# A nanobody interface on an Aeribacillus DUF1798 protein

The target was a DUF1798 domain-containing protein from the bacterium Aeribacillus.

Target sequence: MDEEQVRKITEQLLQVIQKSAQRFERTKKEGLEYDFFAEIKPSVDKILPILDEWEIVAKKWINKYHPRYLHSQQIDTAKEHIENIVIQSFFQDTSKVRFKNIKESAEYTLRSMIREMEKK

Starting nanobody (VHH) sequence: QVQLVESGGGLVQPGGSLRLSCAASGFTFSDYRMIWVRQAPGKGPEWIAYIYGSKSRYRDDSTKGRFTISRDNAKNTLYLQMTSLKPEDTALYYCARISGSPRDLLYRGPGTQVTVSS

A model of the two together, with the target as the first chain:
Amino acid sequence: MDEEQVRKITEQLLQVIQKSAQRFERTKKEGLEYDFFAEIKPSVDKILPILDEWEIVAKKWINKYHPRYLHSQQIDTAKEHIENIVIQSFFQDTSKVRFKNIKESAEYTLRSMIREMEKK
Amino acid sequence: QVQLVESGGGLVQPGGSLRLSCAASGFTFSDYRMIWVRQAPGKGPEWIAYIYGSKSRYRDDSTKGRFTISRDNAKNTLYLQMTSLKPEDTALYYCARISGSPRDLLYRGPGTQVTVSS
């Protein structure tokens, strides 16, 4: 498995989270409404293959190198959180506290992946 | 098992009114954003309105004031009250649940046909 590819996808997902957080800020402050079929669904559909590939390659890396501070369960949780982060960023009624919590949890896991890969 | 079943469609003359219902089961109805969508023959789906809690949002002014979305959480039922119906409102109307899961982002019912014709 190419570690450069795993690192690149992990960094790509960090960018996805950052863009979603910026959108959520605008959604809340400007009271934006998005077209479900033209904007929300395509954005969600775009991230699915990226997350599926990341799950596979990240878990393979973990199973090969057995990093001390990163486990397969965290990959499952981060995947679910990133899916939620993208969807929930489009809605004005999303809780700020909940959004922040899942964002920080997902970011922590993604940055942990990068740190564990750097240690070798 | 998640189920959504629409009713209340039919043939109505221009200027008429219809009330669509969507009976939901198999999930905690009050926890989800619910949406009405319509699709005319040969056209893409068009969302009309969604509701979450006590707040509702409408897509555009063309249906605003004529269509009203509401929900009764005690009866697990979503409603669309339509008035001043026009021939261009002719479509299949369905309700859907919007979730935080992208694999199950939109779960729709089979729909109810609304035909506005003289």

The site on the target was largely helical. Its hydrophobic surface included Phe36, Phe37, Val44, Leu48, Ile87 and the loop residue Phe91, with polar groups such as Glu33, Asp52, Glu83, Gln88 and Asp93 nearby. The nanobody met this surface with its complementarity-determining regions (CDRs) and part of its framework. Residues are numbered sequentially along each chain, not by an antibody convention.

All structures and outcomes described here were predicted by computation, not measured. Each variant was made from, and compared with, the best design up to that point, called the parent.

## Around the target's Phe36 and Phe91

The CDR3 mutation I98D was expected to hurt severely. In the parent, the binder's Ile98 rested against the ring of target Phe36, whereas the variant could not be placed reliably on the target. A likely reason is that aspartate must give up favorable interactions with water to enter a hydrophobic interface, and a phenyl ring offers little in return.

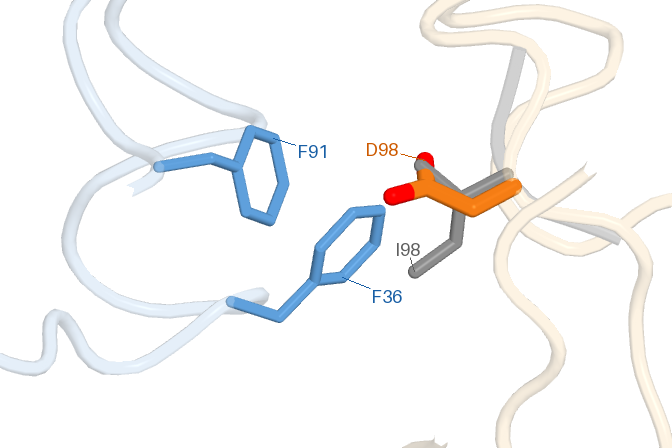
I98D laid onto the parent's pose near target Phe36 and Phe91, with the old side chain in gray, the new one in orange and target residues in blue. Each close-up shows one of several predicted models, with close polar atoms joined by dashes; the text counts only contacts that most of the models share.

At the same position, I98F was expected to hurt, though less than aspartate. No dependable binding mode emerged, so it was unclear what became of the contact with target Phe36. Since phenylalanine is also nonpolar, hydrophobicity alone seemed insufficient; its large, flat ring may have fitted less well than branched isoleucine.

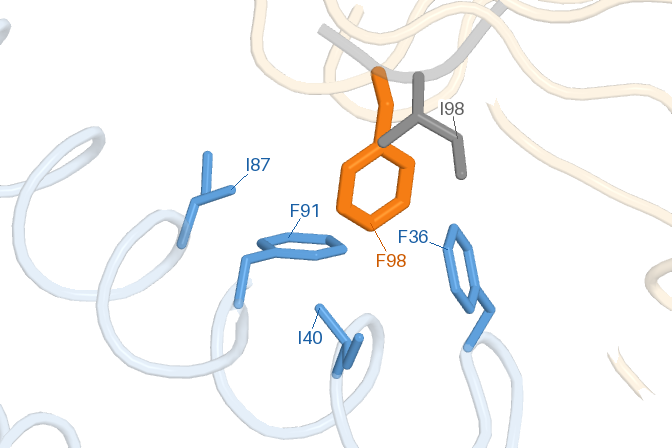
I98F with target Phe36, Ile40, Ile87 and Phe91.

In CDR1, R33H was expected to hurt binding. The parent's Arg33 formed hydrogen bonds with target Gln88 and Thr94, lay against Phe91 and made a salt bridge with Asp93. The variant's orientation was uncertain, but histidine, being shorter and mostly uncharged at neutral pH, would probably struggle to reproduce that network.

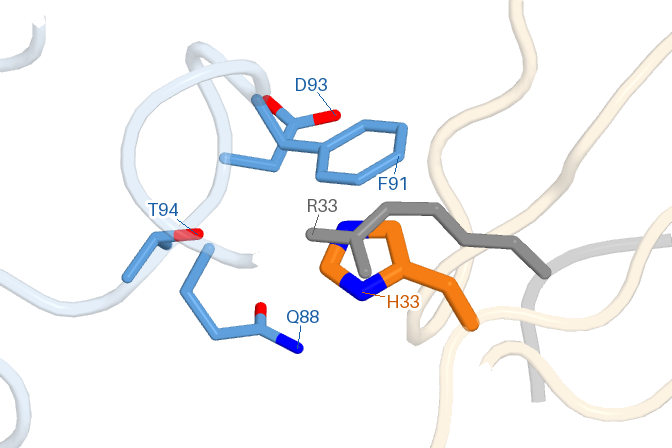
R33H with target Gln88, Phe91, Asp93 and Thr94.

## The helical face and the Glu33 edge

P102Y, in CDR3, was expected to make little difference. The binder's Pro102 had touched target Val44, Leu48, Glu83 and Ile87. Tyrosine kept Val44 and Leu48 and reached Asp45, to which it formed a hydrogen bond, but it left Glu83 and Ile87. The neighboring binder residue Arg103 also lost contact with Leu48. Gains and losses apparently balanced, and proline stayed in the parent.

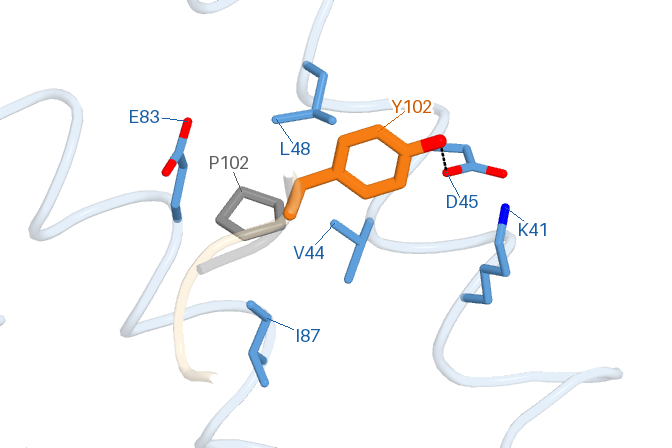
P102Y with target Val44, Asp45, Leu48, Glu83 and Ile87.

Made together, R57N in CDR2 and G100D in CDR3 were expected to help. The binder's Asn57 still touched target Glu33, but lacked arginine's salt bridge to that residue and its hydrogen bond to Gln92. Asp100, like the glycine before it, only grazed target Asn84, Ile87 and Gln88. Elsewhere, binder Ile35 came into contact with target Phe36.

The local contacts did not explain the improvement, and neither mutation was tested alone, so the credit belonged to the pair. This variant became the parent.

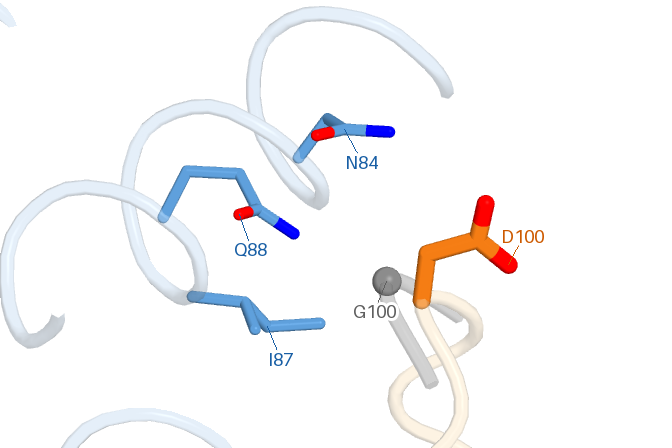
G100D with target Asn84, Ile87 and Gln88.

R103L was expected to hurt badly. In the new parent, Arg103 of CDR3 lay against target Leu48 and formed a salt bridge with Asp52, although it also sat near the like charge of Lys79. The leucine variant had no reliable modelled placement. Leucine cannot pair with an acid, and losing that pairing plausibly outweighed any relief from repulsion.

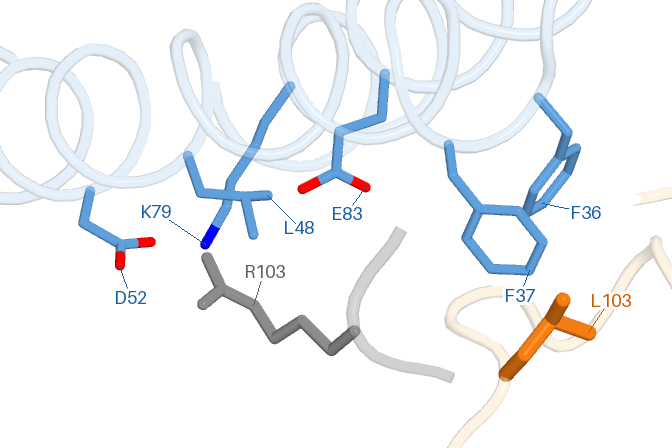
R103L laid onto the parent's pose, with target residues including Leu48, Asp52, Lys79 and Glu83.

The mutation D100W was also expected to hurt. Whereas the binder's Asp100 had scarcely met the target, tryptophan packed against target Asn84, Gln88 and Arg98, and binder Arg103 gained a salt bridge to target Glu83. More contact therefore did not mean better predicted binding. One possibility is that the bulky ring screened polar groups from water without replacing their hydrogen bonds.

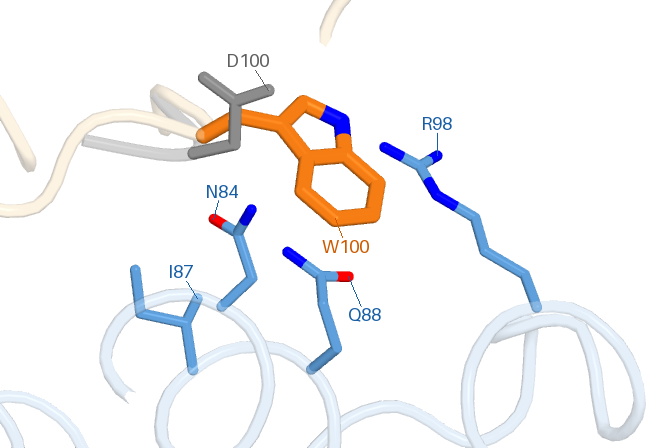
D100W with target Asn84, Ile87, Gln88 and Arg98.

## The aromatic patch and its acidic borders

Exchanging isoleucine for its isomer, I98L, was expected to hurt. The binder's Leu98 preserved the contact with target Phe36 and added one with Phe91, so the contacts alone did not account for the decline. Isoleucine branches closer to the backbone than leucine, phenylalanine or aspartate, and that shape may have suited this part of CDR3.

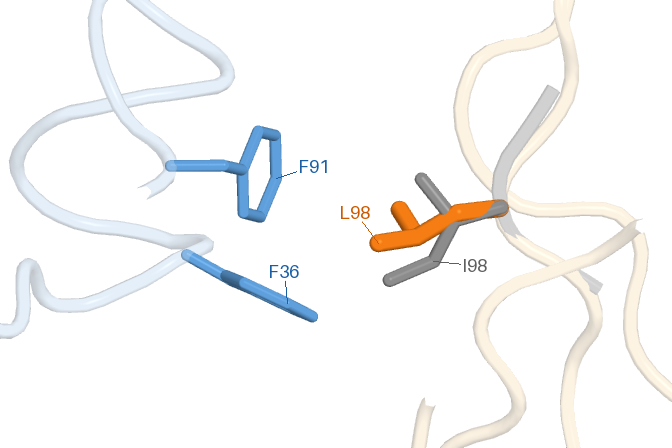
I98L with target Phe36 and Phe91.

The variant combining N57S and R103W was expected to hurt binding greatly. In the parent, Asn57 touched target Glu33, while Arg103 engaged target Leu48 and Asp52. No trustworthy arrangement of the complex was obtained for the variant. Removal of the positive charge would be consistent with the R103L result, but the serine could also have contributed.

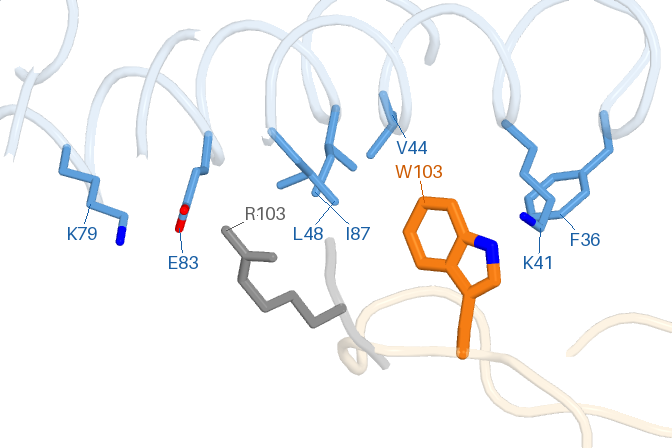
R103W laid onto the parent's pose, with target residues including Val44, Leu48, Lys79 and Glu83.

R33K in CDR1, paired with Y50R in CDR2, was expected to hurt. Both new side chains still touched target Phe91, but Lys33 lost arginine's hydrogen bond to target Gln88 and its salt bridge to Asp93. New salt bridges joined binder Arg50 to target Glu33 and binder Arg103 to target Glu83, while the binder's Ile35 and Trp47 lost contact with target Phe36. The mutations could not be judged separately, although the added charge pairs evidently did not make up for the losses.

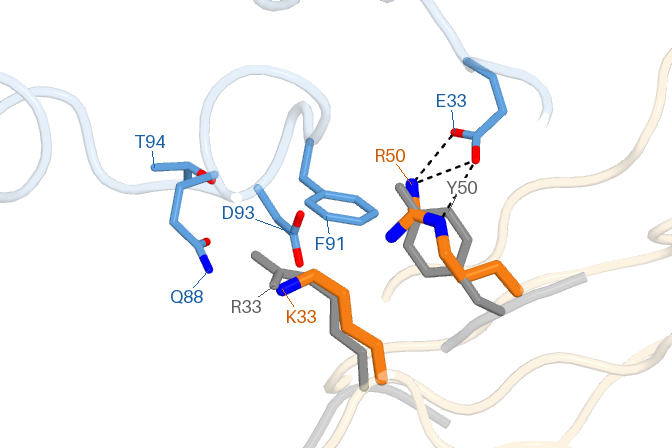
R33K and Y50R with target Glu33, Gln88, Phe91, Asp93 and Thr94.

Near the end of CDR3, L106F was expected to hurt as well. Phenylalanine met the same target residues as leucine, Phe36 and Phe37. Binder Arg103 gained a salt bridge to target Glu83, but framework residue Trp47 lost its contact with target Phe36. The larger ring may have disturbed the packing of its neighbors.

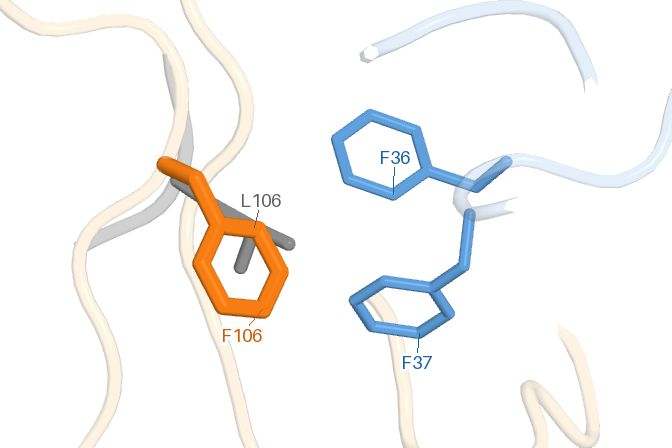
L106F with target Phe36 and Phe37.

## CDR3 beside the target's Glu83 and Ile87

P102L was expected to help. In this parent, Pro102 touched target Leu48, Glu83 and Ile87. Leucine retained these partners, extended to Val44, Ile47 and Val86, and formed a backbone hydrogen bond with Glu83.

A flexible aliphatic side chain probably filled the hydrophobic space between the target helices better than compact proline, or than tyrosine, which had reached toward target Asp45 in an earlier parent. Replacing proline also frees a backbone NH to donate a hydrogen bond. Leu102 was carried forward.

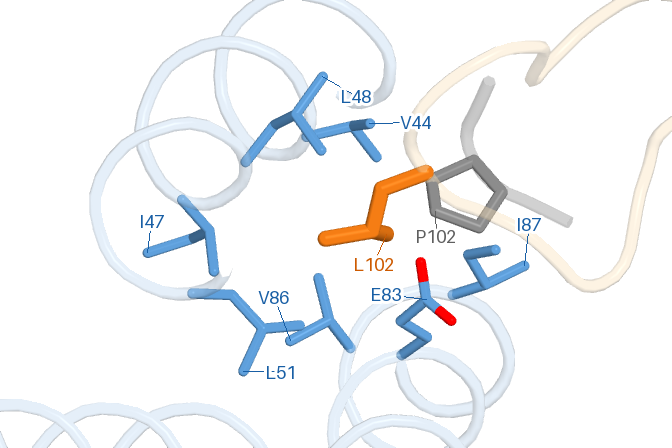
P102L with target Val44, Ile47, Leu48, Leu51, Glu83, Val86 and Ile87.

Nearby in the loop, D100H was expected to help. Both aspartate and histidine made only glancing contact with target Glu83, Asn84, Ile87 and Gln88, so direct contacts offered no clear explanation. Removing a negative charge near Glu83 while keeping a polar side chain of moderate size may have been favorable. The His100 variant became the parent.

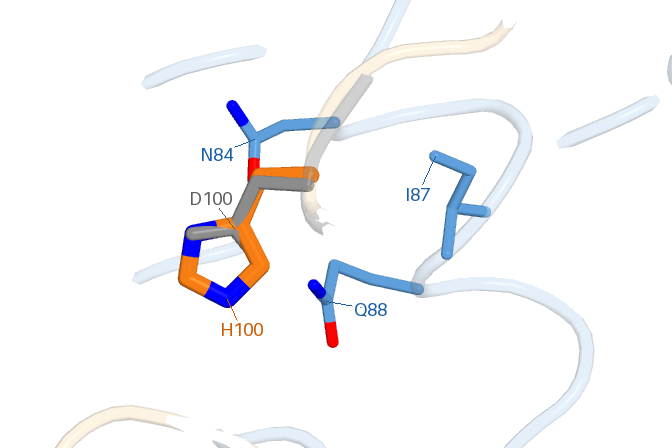
D100H with target Asn84, Ile87 and Gln88.

Shortening that side chain with H100A was expected to hurt substantially. Alanine remained at the fringe of target Glu83, Asn84 and Ile87 but no longer approached Gln88, and binder Ser101 lost its hydrogen bond to Glu83. Since alanine is uncharged too, the mere absence of an acid could not explain histidine's advantage. Position 100 may instead have influenced how the loop presented its other residues.

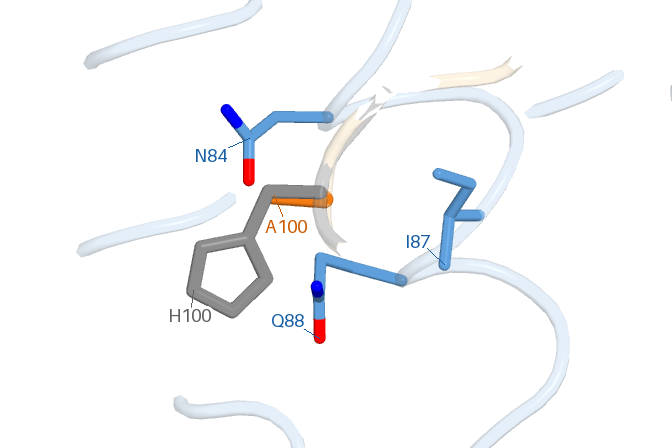
H100A with target Asn84, Ile87 and Gln88.

S99Y was expected to hurt a great deal. The binder's Ser99 had only brushed target Ile87, whereas tyrosine pressed against Glu83, Asn84 and Ile87 and formed a hydrogen bond with Asn84. Its CDR3 neighbors, however, lost ground: Ile98 left target Phe91, Ser101 lost its hydrogen bond to target Glu83, and Leu102 left target Ile47. Making room for the ring seemed to unseat the surrounding loop.

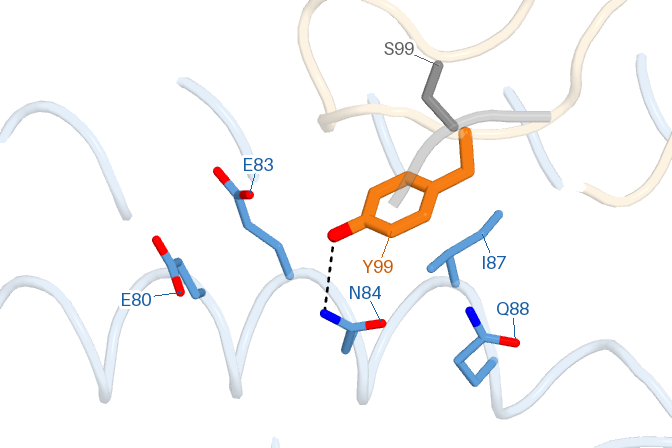
S99Y with target Glu80, Glu83, Asn84, Ile87 and Gln88.

## CDR1 and the target's Asp93 loop

The CDR1 mutation R33I was expected to hurt sharply. Isoleucine kept the contact with target Phe91 but could make neither arginine's hydrogen bonds to Gln88 and Thr94 nor its salt bridge to Asp93. Binder Tyr52 picked up a hydrogen bond to Gln88 and a contact with Phe91, while binder Ser101 lost its bond to target Glu83. The new interactions appeared to be a poor substitute for the arginine network.

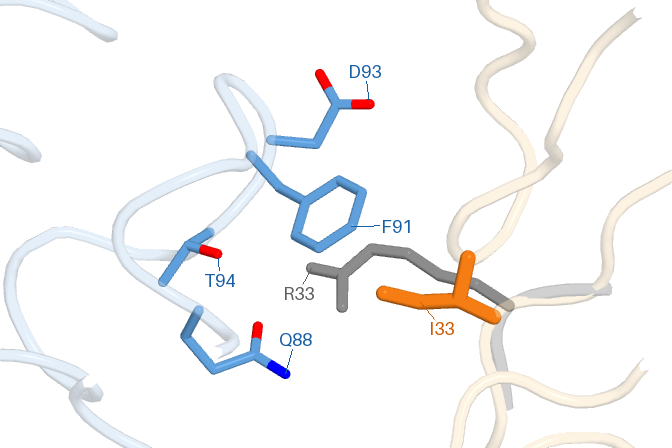
R33I with target Gln88, Phe91, Asp93 and Thr94.

An aromatic replacement, R33Y, was likewise expected to hurt severely. Tyrosine lay against target Phe91 but, despite its hydroxyl group, recovered none of arginine's polar interactions. Binder Trp47 gained contact with target Phe37, and binder Lys55 formed a salt bridge with target Asp93. Pairing that acid from elsewhere was thus not enough, suggesting that arginine's value came from combining charge, reach and hydrogen bonding in one side chain.

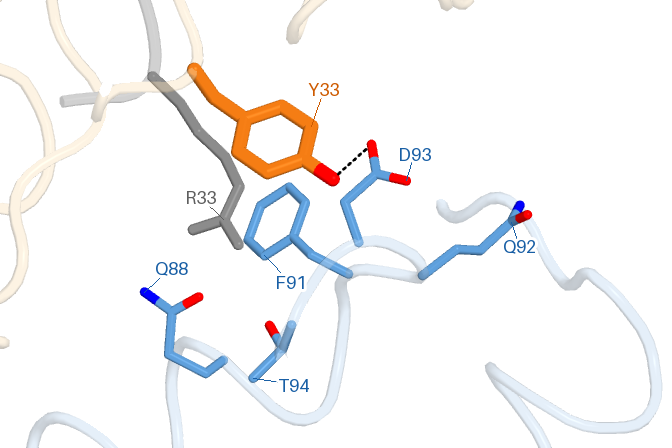
R33Y with target Gln88, Phe91, Gln92, Asp93 and Thr94.

## CDR3 against the target's Asp52 and Phe37

Removing the side chain through R103G was expected to hurt greatly. Glycine lost the salt bridge to target Asp52 and retained only marginal contact with Leu48. It may also have made CDR3 more flexible. Together with R103L, this result pointed to a need for a long, positively charged side chain here.

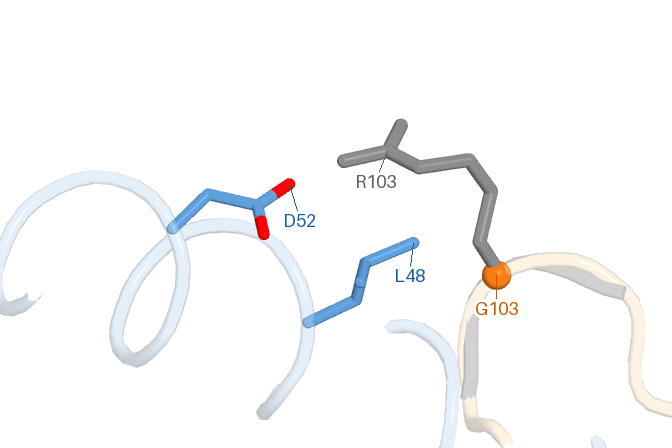
R103G with target Leu48 and Asp52.

L106V was expected to hurt badly. The parent's Leu106 spanned target Phe36 and Phe37, but the shorter valine reached only Phe36. As the larger phenylalanine had also been unfavorable, this position seemed to select for size and shape as well as hydrophobicity.

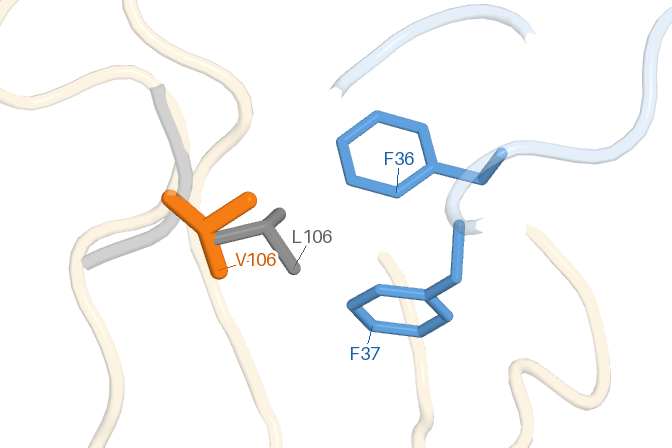
L106V with target Phe36 and Phe37.

## The interface as a whole

The best design was the variant produced by D100H. Relative to the starting nanobody it carried R57N, G100H and P102L, which together were expected to help binding greatly, and its interface was predicted with confidence.

Final nanobody sequence: QVQLVESGGGLVQPGGSLRLSCAASGFTFSDYRMIWVRQAPGKGPEWIAYIYGSKSNYRDDSTKGRFTISRDNAKNTLYLQMTSLKPEDTALYYCARISHSLRDLLYRGPGTQVTVSS

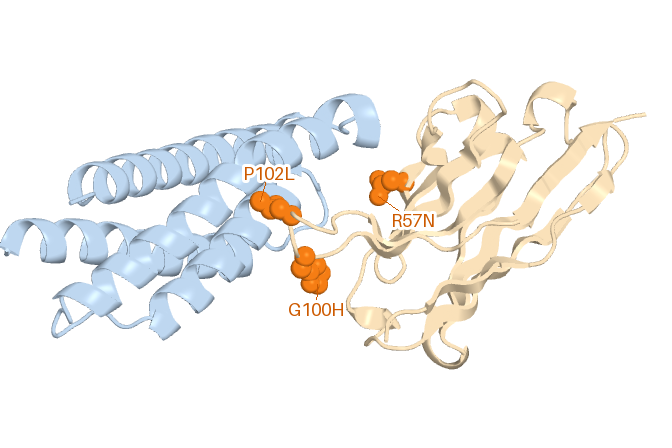
The final complex, with the target in pale blue, the binder in pale orange and the side chains that differ from the start as orange spheres.

For this target, the predictions favored a closely fitted aliphatic core in CDR3. Ile98 suited target Phe36 and Phe91, Leu102 suited the helical surface around target Val44, Leu48 and Ile87, and Leu106 bridged target Phe36 and Phe37. The binder's Ile35, Val37, Pro45, Trp47 and Leu105 added to the modelled packing, although they were never varied.

Beside that core, the predictions favored arginine at binder position 33, facing target Gln88, Asp93 and Thr94, and at position 103, facing target Asp52. They also preferred a small serine at 99 and histidine at 100, with binder Ser101 hydrogen bonded to target Glu83. Asparagine at 57 was supported only as part of a double mutation.

The changes to avoid, by these predictions, were replacing either arginine, placing an acid against the aromatic patch, altering the size or branching at 98 and 106, and introducing tyrosine at 99 or tryptophan or alanine at 100. The favored binder filled the target's hydrophobic surface with side chains of matching shape while keeping the arginine interactions at its borders intact.